Biochemist: The target is a DUF6876 domain-containing protein from Merismopedia glauca CCAP 1448/3.

Its sequence is: MHITQGIKHLASDRHCYWLIDAIRSYQPQLRKKQDLVEFQLWELTVDLDKSTAVLTCKADKNEPPSVEQHIEFTDYPEKTAKFYVCDDVLMLPEEY

The starting minibinder is: MREEFEEEILKFFKEAYKYKISDENKEIMEEALEEVFSIAEEKDSTALEYKNLFLNFKNIVMSLLR

Predicted structure:
């Protein structure tokens, strides 16, 4: 899996290489379905009060998650973060 | 910390093989293991980063045993 310069800057700025690692770890499973090879919508939803989160992956915003992972602890500083993986490239939505 | 992480991953992986697993899911599990080892090899990670990576791997394996 490759990452854009925007993702590198975000990961350094937010100290969230663990999130990139998580997304990368799911790629062997997800690449078995062509729709998920072409497009993955990743979303991190953070409970800032509890320092917990849910990480999801969808093939389309209108489909149920192909991945749903509960994160017991994160200090990610924002309530939500969205990413795309397209043809093995992790990017920000504005880079799509 | 990397060697200890890799030992825990392999221990968990071996326990998963006690279950009846389709050939397709077995391949996915093996590829996921390879990816996780590559991630661990490429950088020095903190204890929390290794814990999160292990939990990610456990979630993947458990989803394939269903």
């Amino acid at each position: 899996m490759h990452i854009t310069q925007g993702i590198k800057h975000l990961a350094s700025d937010r100290h969230c290489y663990w999130l990139i690692d998580a997304i990368r770890s799911y790629q062997p499973q997800l690449r078995k379905k062509q729709d998920l090879v072409e497009f993955q919508l990743w979303e991190l939803t953070v409970d800032l009060d509890k320092s917990t989160a849910v990480l999801t992956c969808k093939a389309d915003k209108n489909e149920p998650p192909s991945v749903e992972q509960h994160i017991e602890f994160t200090d990610y500083p924002e309530k939500t973060a969205k990413f795309y993986v397209c043809d093995d490239v992790l990017m920000l939505p504005e880079e799509y | 910390m990397r060697e200890e992480f890799e030992e825990e991953i392999l221990k968990f992986f071996k326990e998963a093989y006690k279950y009846k697993i389709s050939d397709e899911n077995k391949e996915i599990m093996e590829e996921a293991l390879e990816e996780v080892f590559s991630i661990a090899e490429e950088k020095d990670s903190t204890a929390l980063e290794y814990k999160n990576l292990f939990l990610n791997f456990k979630n993947i394996v458990m989803s394939l045993l269903r």

Structural biologist: All structures and binding outcomes here are computed rather than measured.

Biochemist: Does the first round's mutation, E42Q, weaken or strengthen the binder's association with the target?

Structural biologist: It is predicted to weaken it. E42, on the binder's second helix, forms a salt bridge with target R24. Glutamine still hydrogen-bonds to that arginine, and binder N56 gains contact with target Y26, but apparently neither makes up for the lost charge.

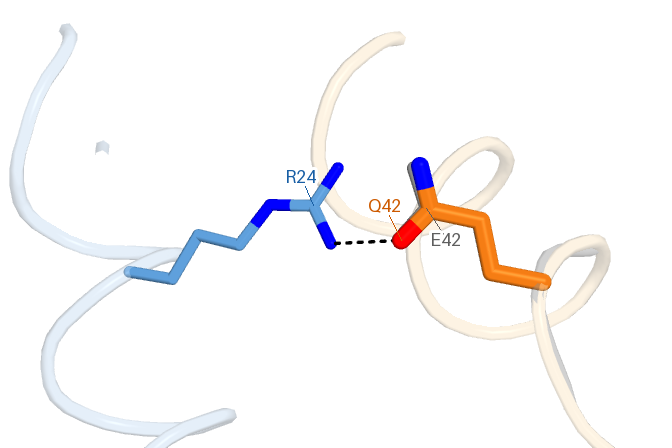
E42Q beside target R24, with the old side chain gray, the new one orange and the target blue. Only one of the repeated predictions is pictured each time, with dashes for its possible hydrogen bonds; the text counts only contacts that most of the models share.

Biochemist: Can you tell me whether E35K damages the interface?

Structural biologist: Yes, predicted binding suffers badly. Binder E35, also on helix 2, lies against target R24 and pairs with its charge. The variant has no reliable placement on the target, plausibly because lysine and arginine repel.

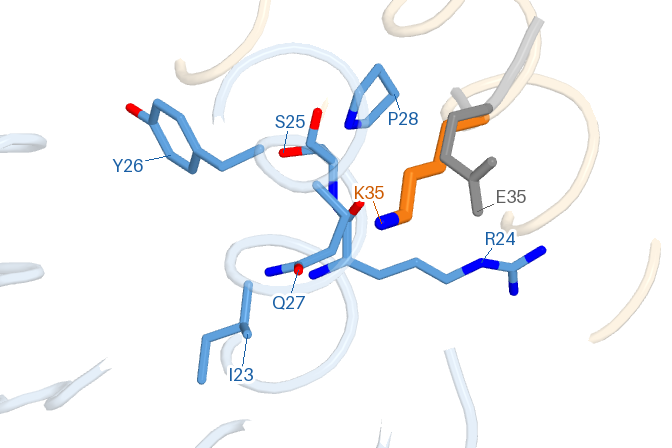
E35K laid onto the earlier design's pose, near target R24 and P28.

Biochemist: Can K43L out-bind the starting design?

Structural biologist: No, it is predicted to fall short. K43, in a binder loop, forms a salt bridge with target D21, which the uncharged leucine only grazes. Binder E31 and I60 also lose their packing against target P28 and S25, respectively.

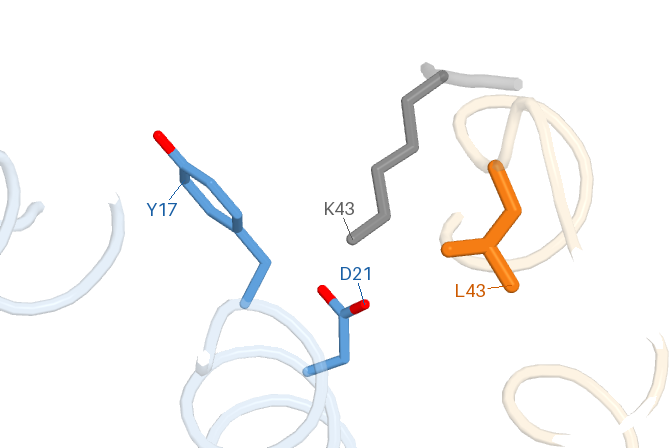
K43L near target Y17 and D21.

Biochemist: I wonder whether E31M/A32K/E42Q/E49D makes this a weaker binder.

Structural biologist: Yes, much weaker in the prediction, with no convincing bound arrangement. It removes the acids that pair with target R24, R31 and K32, puts lysine near target S25 and P28, and shortens an acid beside target W18. Lost charge complementarity is a plausible cause, but no single mutation can be blamed.

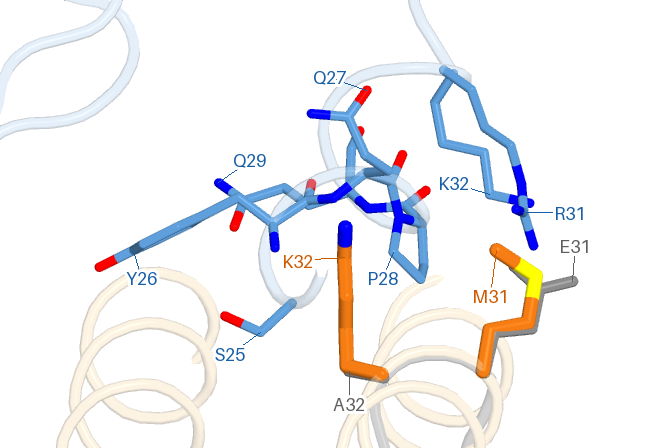
E31M/A32K laid onto the earlier design's pose, near target P28, R31 and K32.

Biochemist: Would N56T hurt how the binder sticks?

Structural biologist: No, it is predicted to help greatly, and it becomes the best design so far. On binder helix 3, threonine keeps asparagine's contact with target A22 and hydrogen bond to target Q69, while also resting against target Y26. Binder N59 gains packing against target Q69 and a hydrogen bond to the backbone of target E68. Threonine's methyl and hydroxyl groups probably suit this partly nonpolar, partly polar spot.

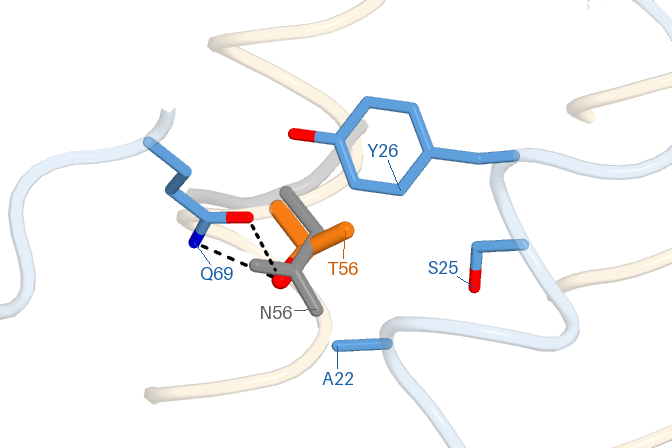
N56T among target A22, Y26 and Q69.

Biochemist: Building on that, gain, loss or no change from E8M/S38K/N52Q/T56D?

Structural biologist: A predicted loss. Binder D56 keeps the hydrogen bond to target Q69 but leaves target Y26, and binder N59 loses its backbone bond. Binder residue 52 trades packing against target W18 for a hydrogen bond to target F73's backbone, while residues 8 and 38 have little or no contact either way. Reduced packing against aromatic rings may be the cost.

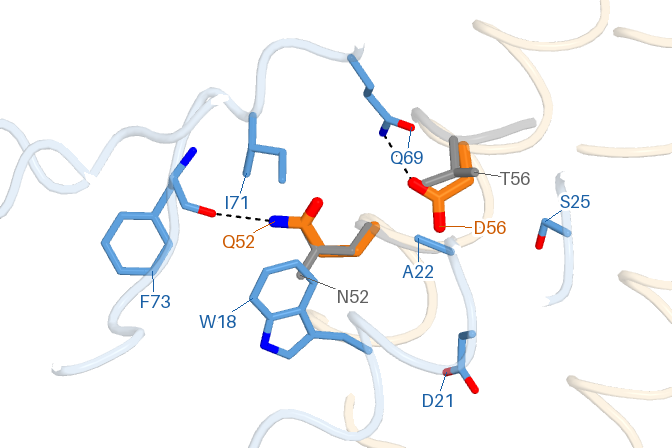
T56D/N52Q near target W18, A22, Q69 and F73.

Biochemist: Does E35W/V36T/K43R/L48V weaken or strengthen the association?

Structural biologist: It weakens it sharply in the model. Binder W35 lies against target R24 and hydrogen-bonds to target S25, but the salt bridges from binder positions 35 and 42 to R24 vanish, as does binder E31's to target K32. Binder T36 loses a faint contact, R43 keeps the bridge to target D21, and V48 meets target F73. New contacts, including a bridge from binder K51 to target E72, seem unable to offset the losses along helix 2.

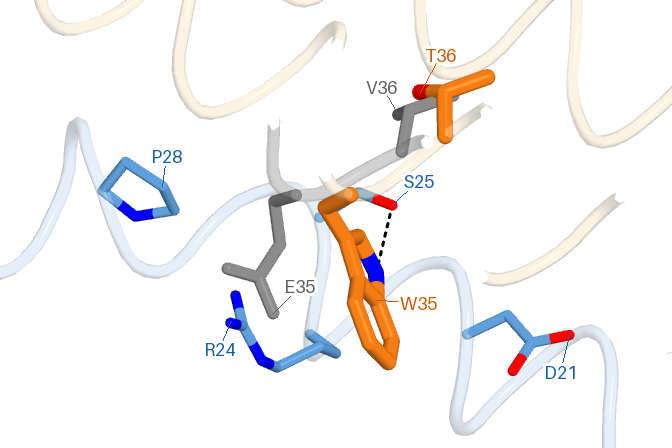
E35W/V36T near target R24, S25 and P28.

Biochemist: Could you tell me whether I39Y damages the interface?

Structural biologist: Yes, binding is expected to suffer severely. Binder I39 nestles against target D21 and R24, both salt-bridge partners of the binder. With tyrosine, no dependable complex emerges, so I can only infer that the ring is too bulky there.

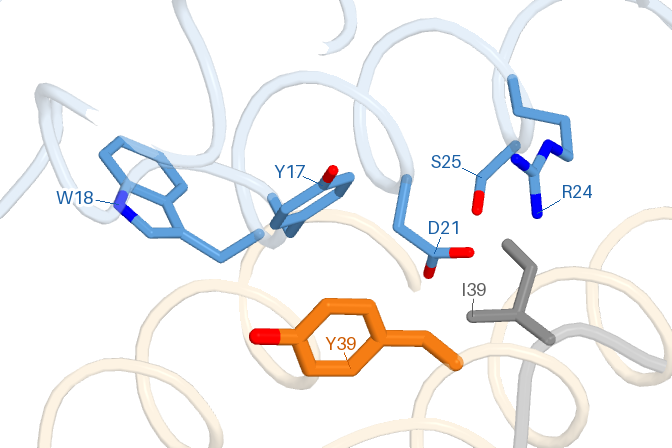
I39Y near target D21, R24 and S25.

Biochemist: Can A32T/L48Y/F54Y/L65I out-bind the best design so far?

Structural biologist: Yes, the prediction says it can, and all four mutations carry forward with N56T. Binder L48 has no persistent contact in the preceding design, whereas tyrosine lies against target W18 and F73 and hydrogen-bonds to F73's backbone. Binder E49 also reaches W18, though N59 loses its bond to target E68. Binder residue 32 still only brushes the target, and 54 and 65 stay clear of it. Y48 is the likeliest contributor, but this round doesn't isolate it.

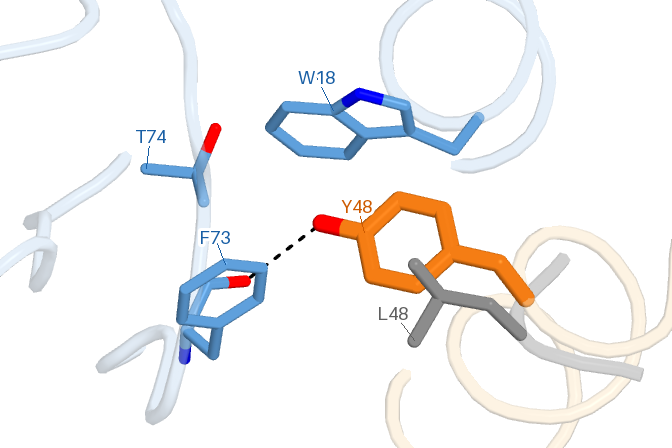
L48Y beside target W18, F73 and T74.

Biochemist: Might I39L/Y48L/E49S/T56N make that a weaker binder?

Structural biologist: Yes, far weaker, as modelled. Binder L39 keeps isoleucine's contacts, but L48 and S49 let go of the patch around target W18, and N56 loses target Y26. This again suggests that covering the target's aromatic residues matters.

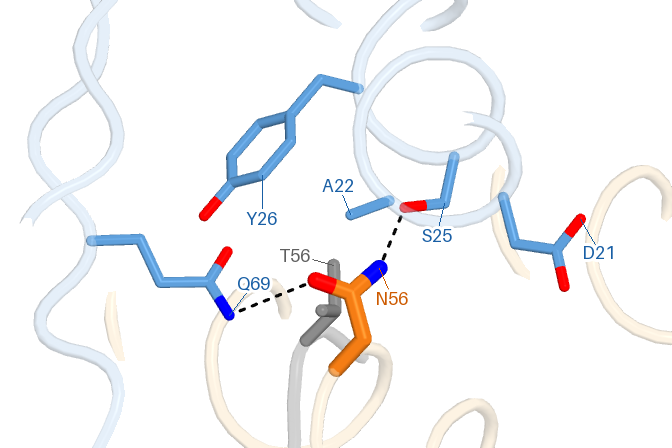
T56N near target A22, Y26 and Q69.

Biochemist: Would E35Q/V36E/K43Y/N52Q hurt binding?

Structural biologist: Yes, it's predicted to hurt a great deal. The mutations remove charges that pair with target R24 and D21, add an acid near target S25, and lengthen a side chain touching target W18. Without a trustworthy pose, the missing salt bridges are only a likely explanation.

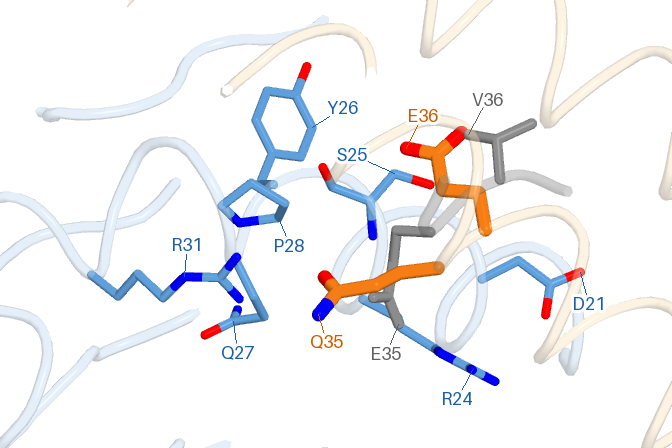
E35Q/V36E laid onto the earlier design's pose, near target R24 and S25.

Biochemist: Gain, loss or no change from K43R alone?

Structural biologist: No real predicted change, so lysine stays. Arginine preserves the bridge to target D21 and adds contact with target Y17, while binder E49 slips off target W18. Given leucine's result, positive charge seems to be what counts here.

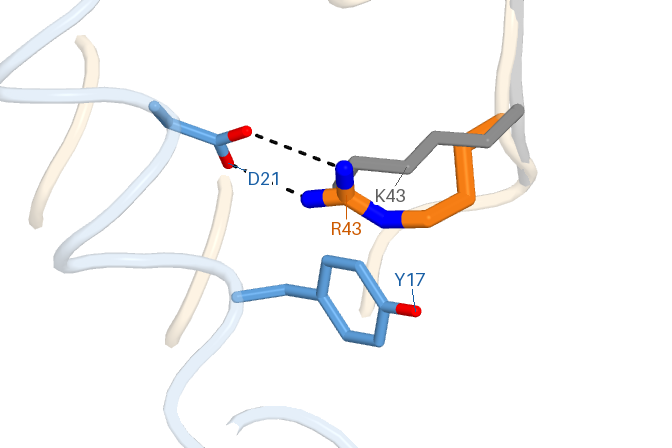
K43R beside target Y17 and D21.

Biochemist: Does E31S weaken or strengthen the association?

Structural biologist: Neither, by prediction, and it isn't kept. Serine still touches target P28 but gives up glutamate's bridges to target R31 and K32. Those pairs may be too exposed to water to contribute much.

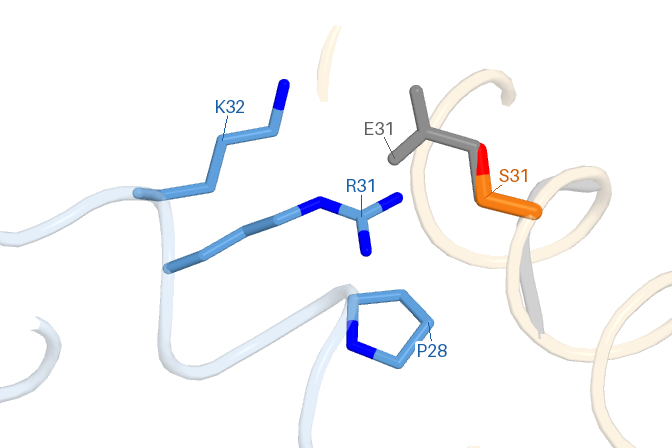
E31S near target P28, R31 and K32.

Biochemist: Can you say whether L53M damages the interface?

Structural biologist: No, predicted binding holds, though without a gain leucine stays. On binder helix 3, L53 skims target D21 and S25. Methionine packs against D21, but binder E49 also ends up near that acid, so repulsion might cancel any benefit.

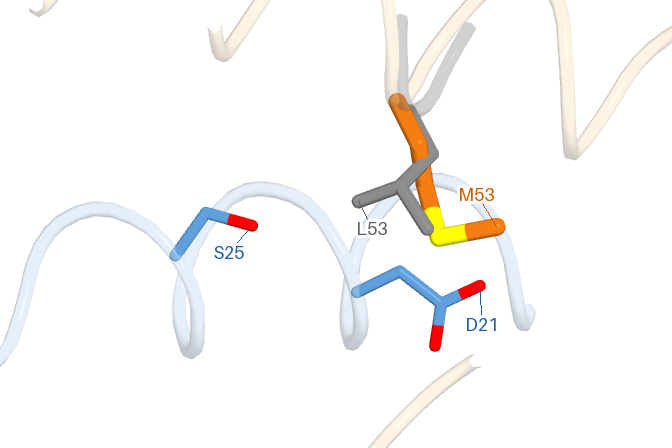
L53M beside target D21 and S25.

Biochemist: Can E27M out-bind the best design so far?

Structural biologist: No, it's a computed tie and isn't adopted. Binder E27 forms a salt bridge with target K32, which methionine hardly reaches. That pair looks dispensable, at least while binder E31 remains.

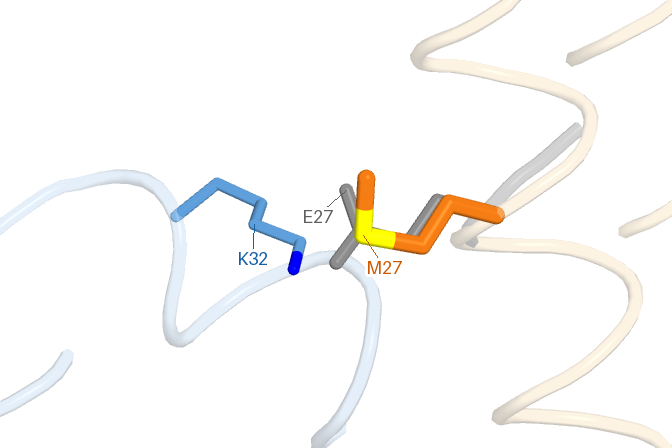
E27M beside target K32.

Biochemist: I wonder if L53S makes the binder weaker.

Structural biologist: Not weaker, just equivalent in the prediction, so leucine remains. Serine gives up the light contacts with target D21 and S25, which apparently add little, and binder E49 again sits near D21.

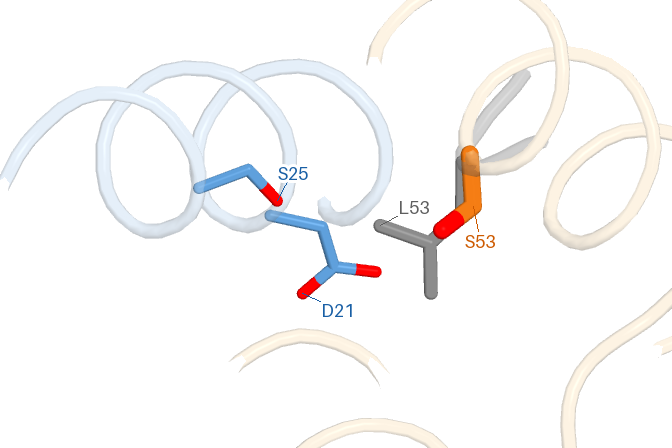
L53S near target D21 and S25.

Biochemist: Would E35K/E42F/Y48F/N59D hurt how it sticks?

Structural biologist: Yes, it's predicted to hurt badly. Both salt bridges to target R24 disappear. Binder F48 keeps the aromatic packing but, lacking a hydroxyl, loses the bond to target F73's backbone, and binder E49 and N52 leave target W18. Binder D59 still hydrogen-bonds to target Y26. E35K is very damaging alone in the earlier round, so the hydroxyl's worth can't be judged here.

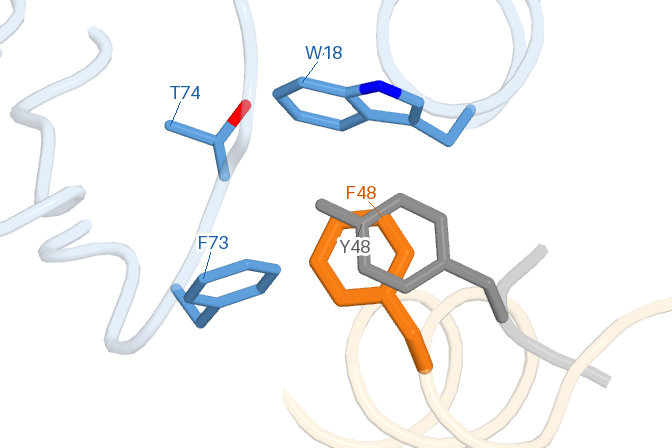
Y48F beside target W18, F73 and T74.

Biochemist: Gain, loss or no change from L53Y?

Structural biologist: A large predicted loss. Tyrosine turns leucine's glancing contact with target D21 into packing and a hydrogen bond, binder S38 bonds to target R24, and binder E49 leaves target W18. These contacts don't explain so large a drop, though the ring may be hard to accommodate.

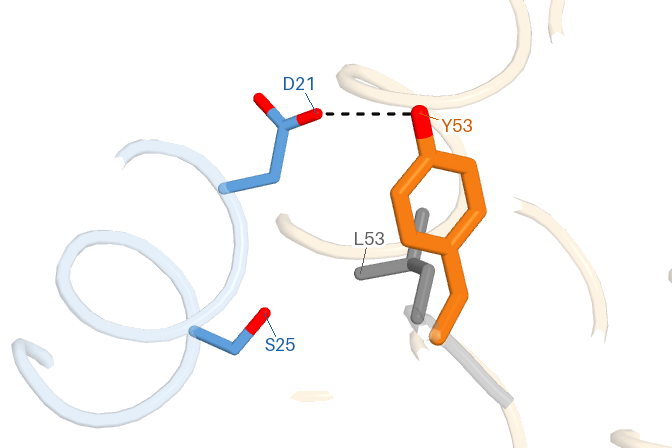
L53Y beside target D21 and S25.

Biochemist: Does I28L weaken or strengthen the association?

Structural biologist: It does neither in the model, so isoleucine stays. Either side chain rests against target Q29 and K32, as one might expect from two similar hydrophobic residues. Binder E35 gains contact with target P28, while binder E31 loses its bridge to target R31.

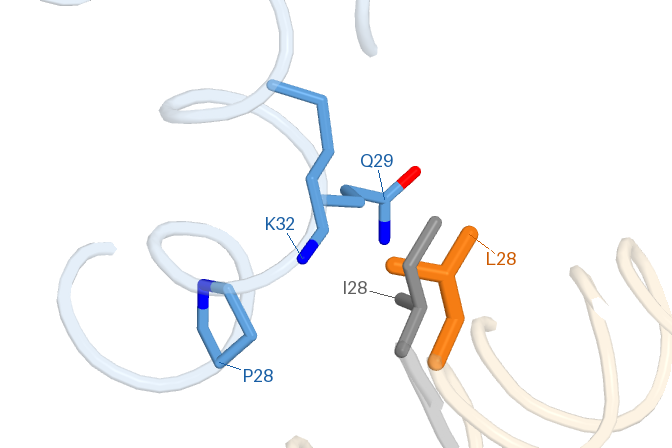
I28L near target P28, Q29 and K32.

Biochemist: Which design is best overall?

Structural biologist: The one carrying A32T/L48Y/F54Y/N56T/L65I, predicted to bind far better than the start, with a confidently modelled interface.

Its sequence is: MREEFEEEILKFFKEAYKYKISDENKEIMEETLEEVFSIAEEKDSTAYEYKNLYLTFKNIVMSLIR

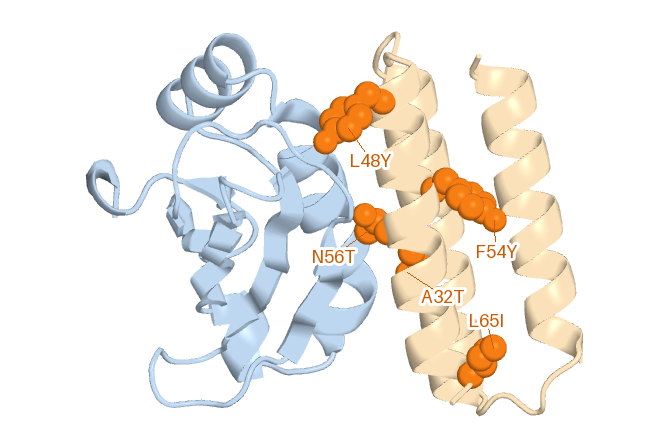
The final complex, with the target pale blue, the binder pale orange and side chains that differ from the start as orange spheres.

Biochemist: What does this target want from a binder?

Structural biologist: The predictions favor acids at binder positions 35 and 42 facing target R24, a positive charge at 43 facing target D21, and an aliphatic residue such as isoleucine at 39 between them.

On helix 3, they favor threonine at 56, against target A22, Y26 and Q69, which is the clearest single improvement. Tyrosine at 48 probably helps by covering target W18 and F73. Binder E49, N52, N59 and I60 complete this face, though none is varied alone.

Binder positions 27 and 31 each tolerate losing their charge, 28 accepts leucine, and 53 accepts methionine or serine. The predictions argue against lysine at 35, removing the charge at 42 or 43, and tyrosine at 39 or 53.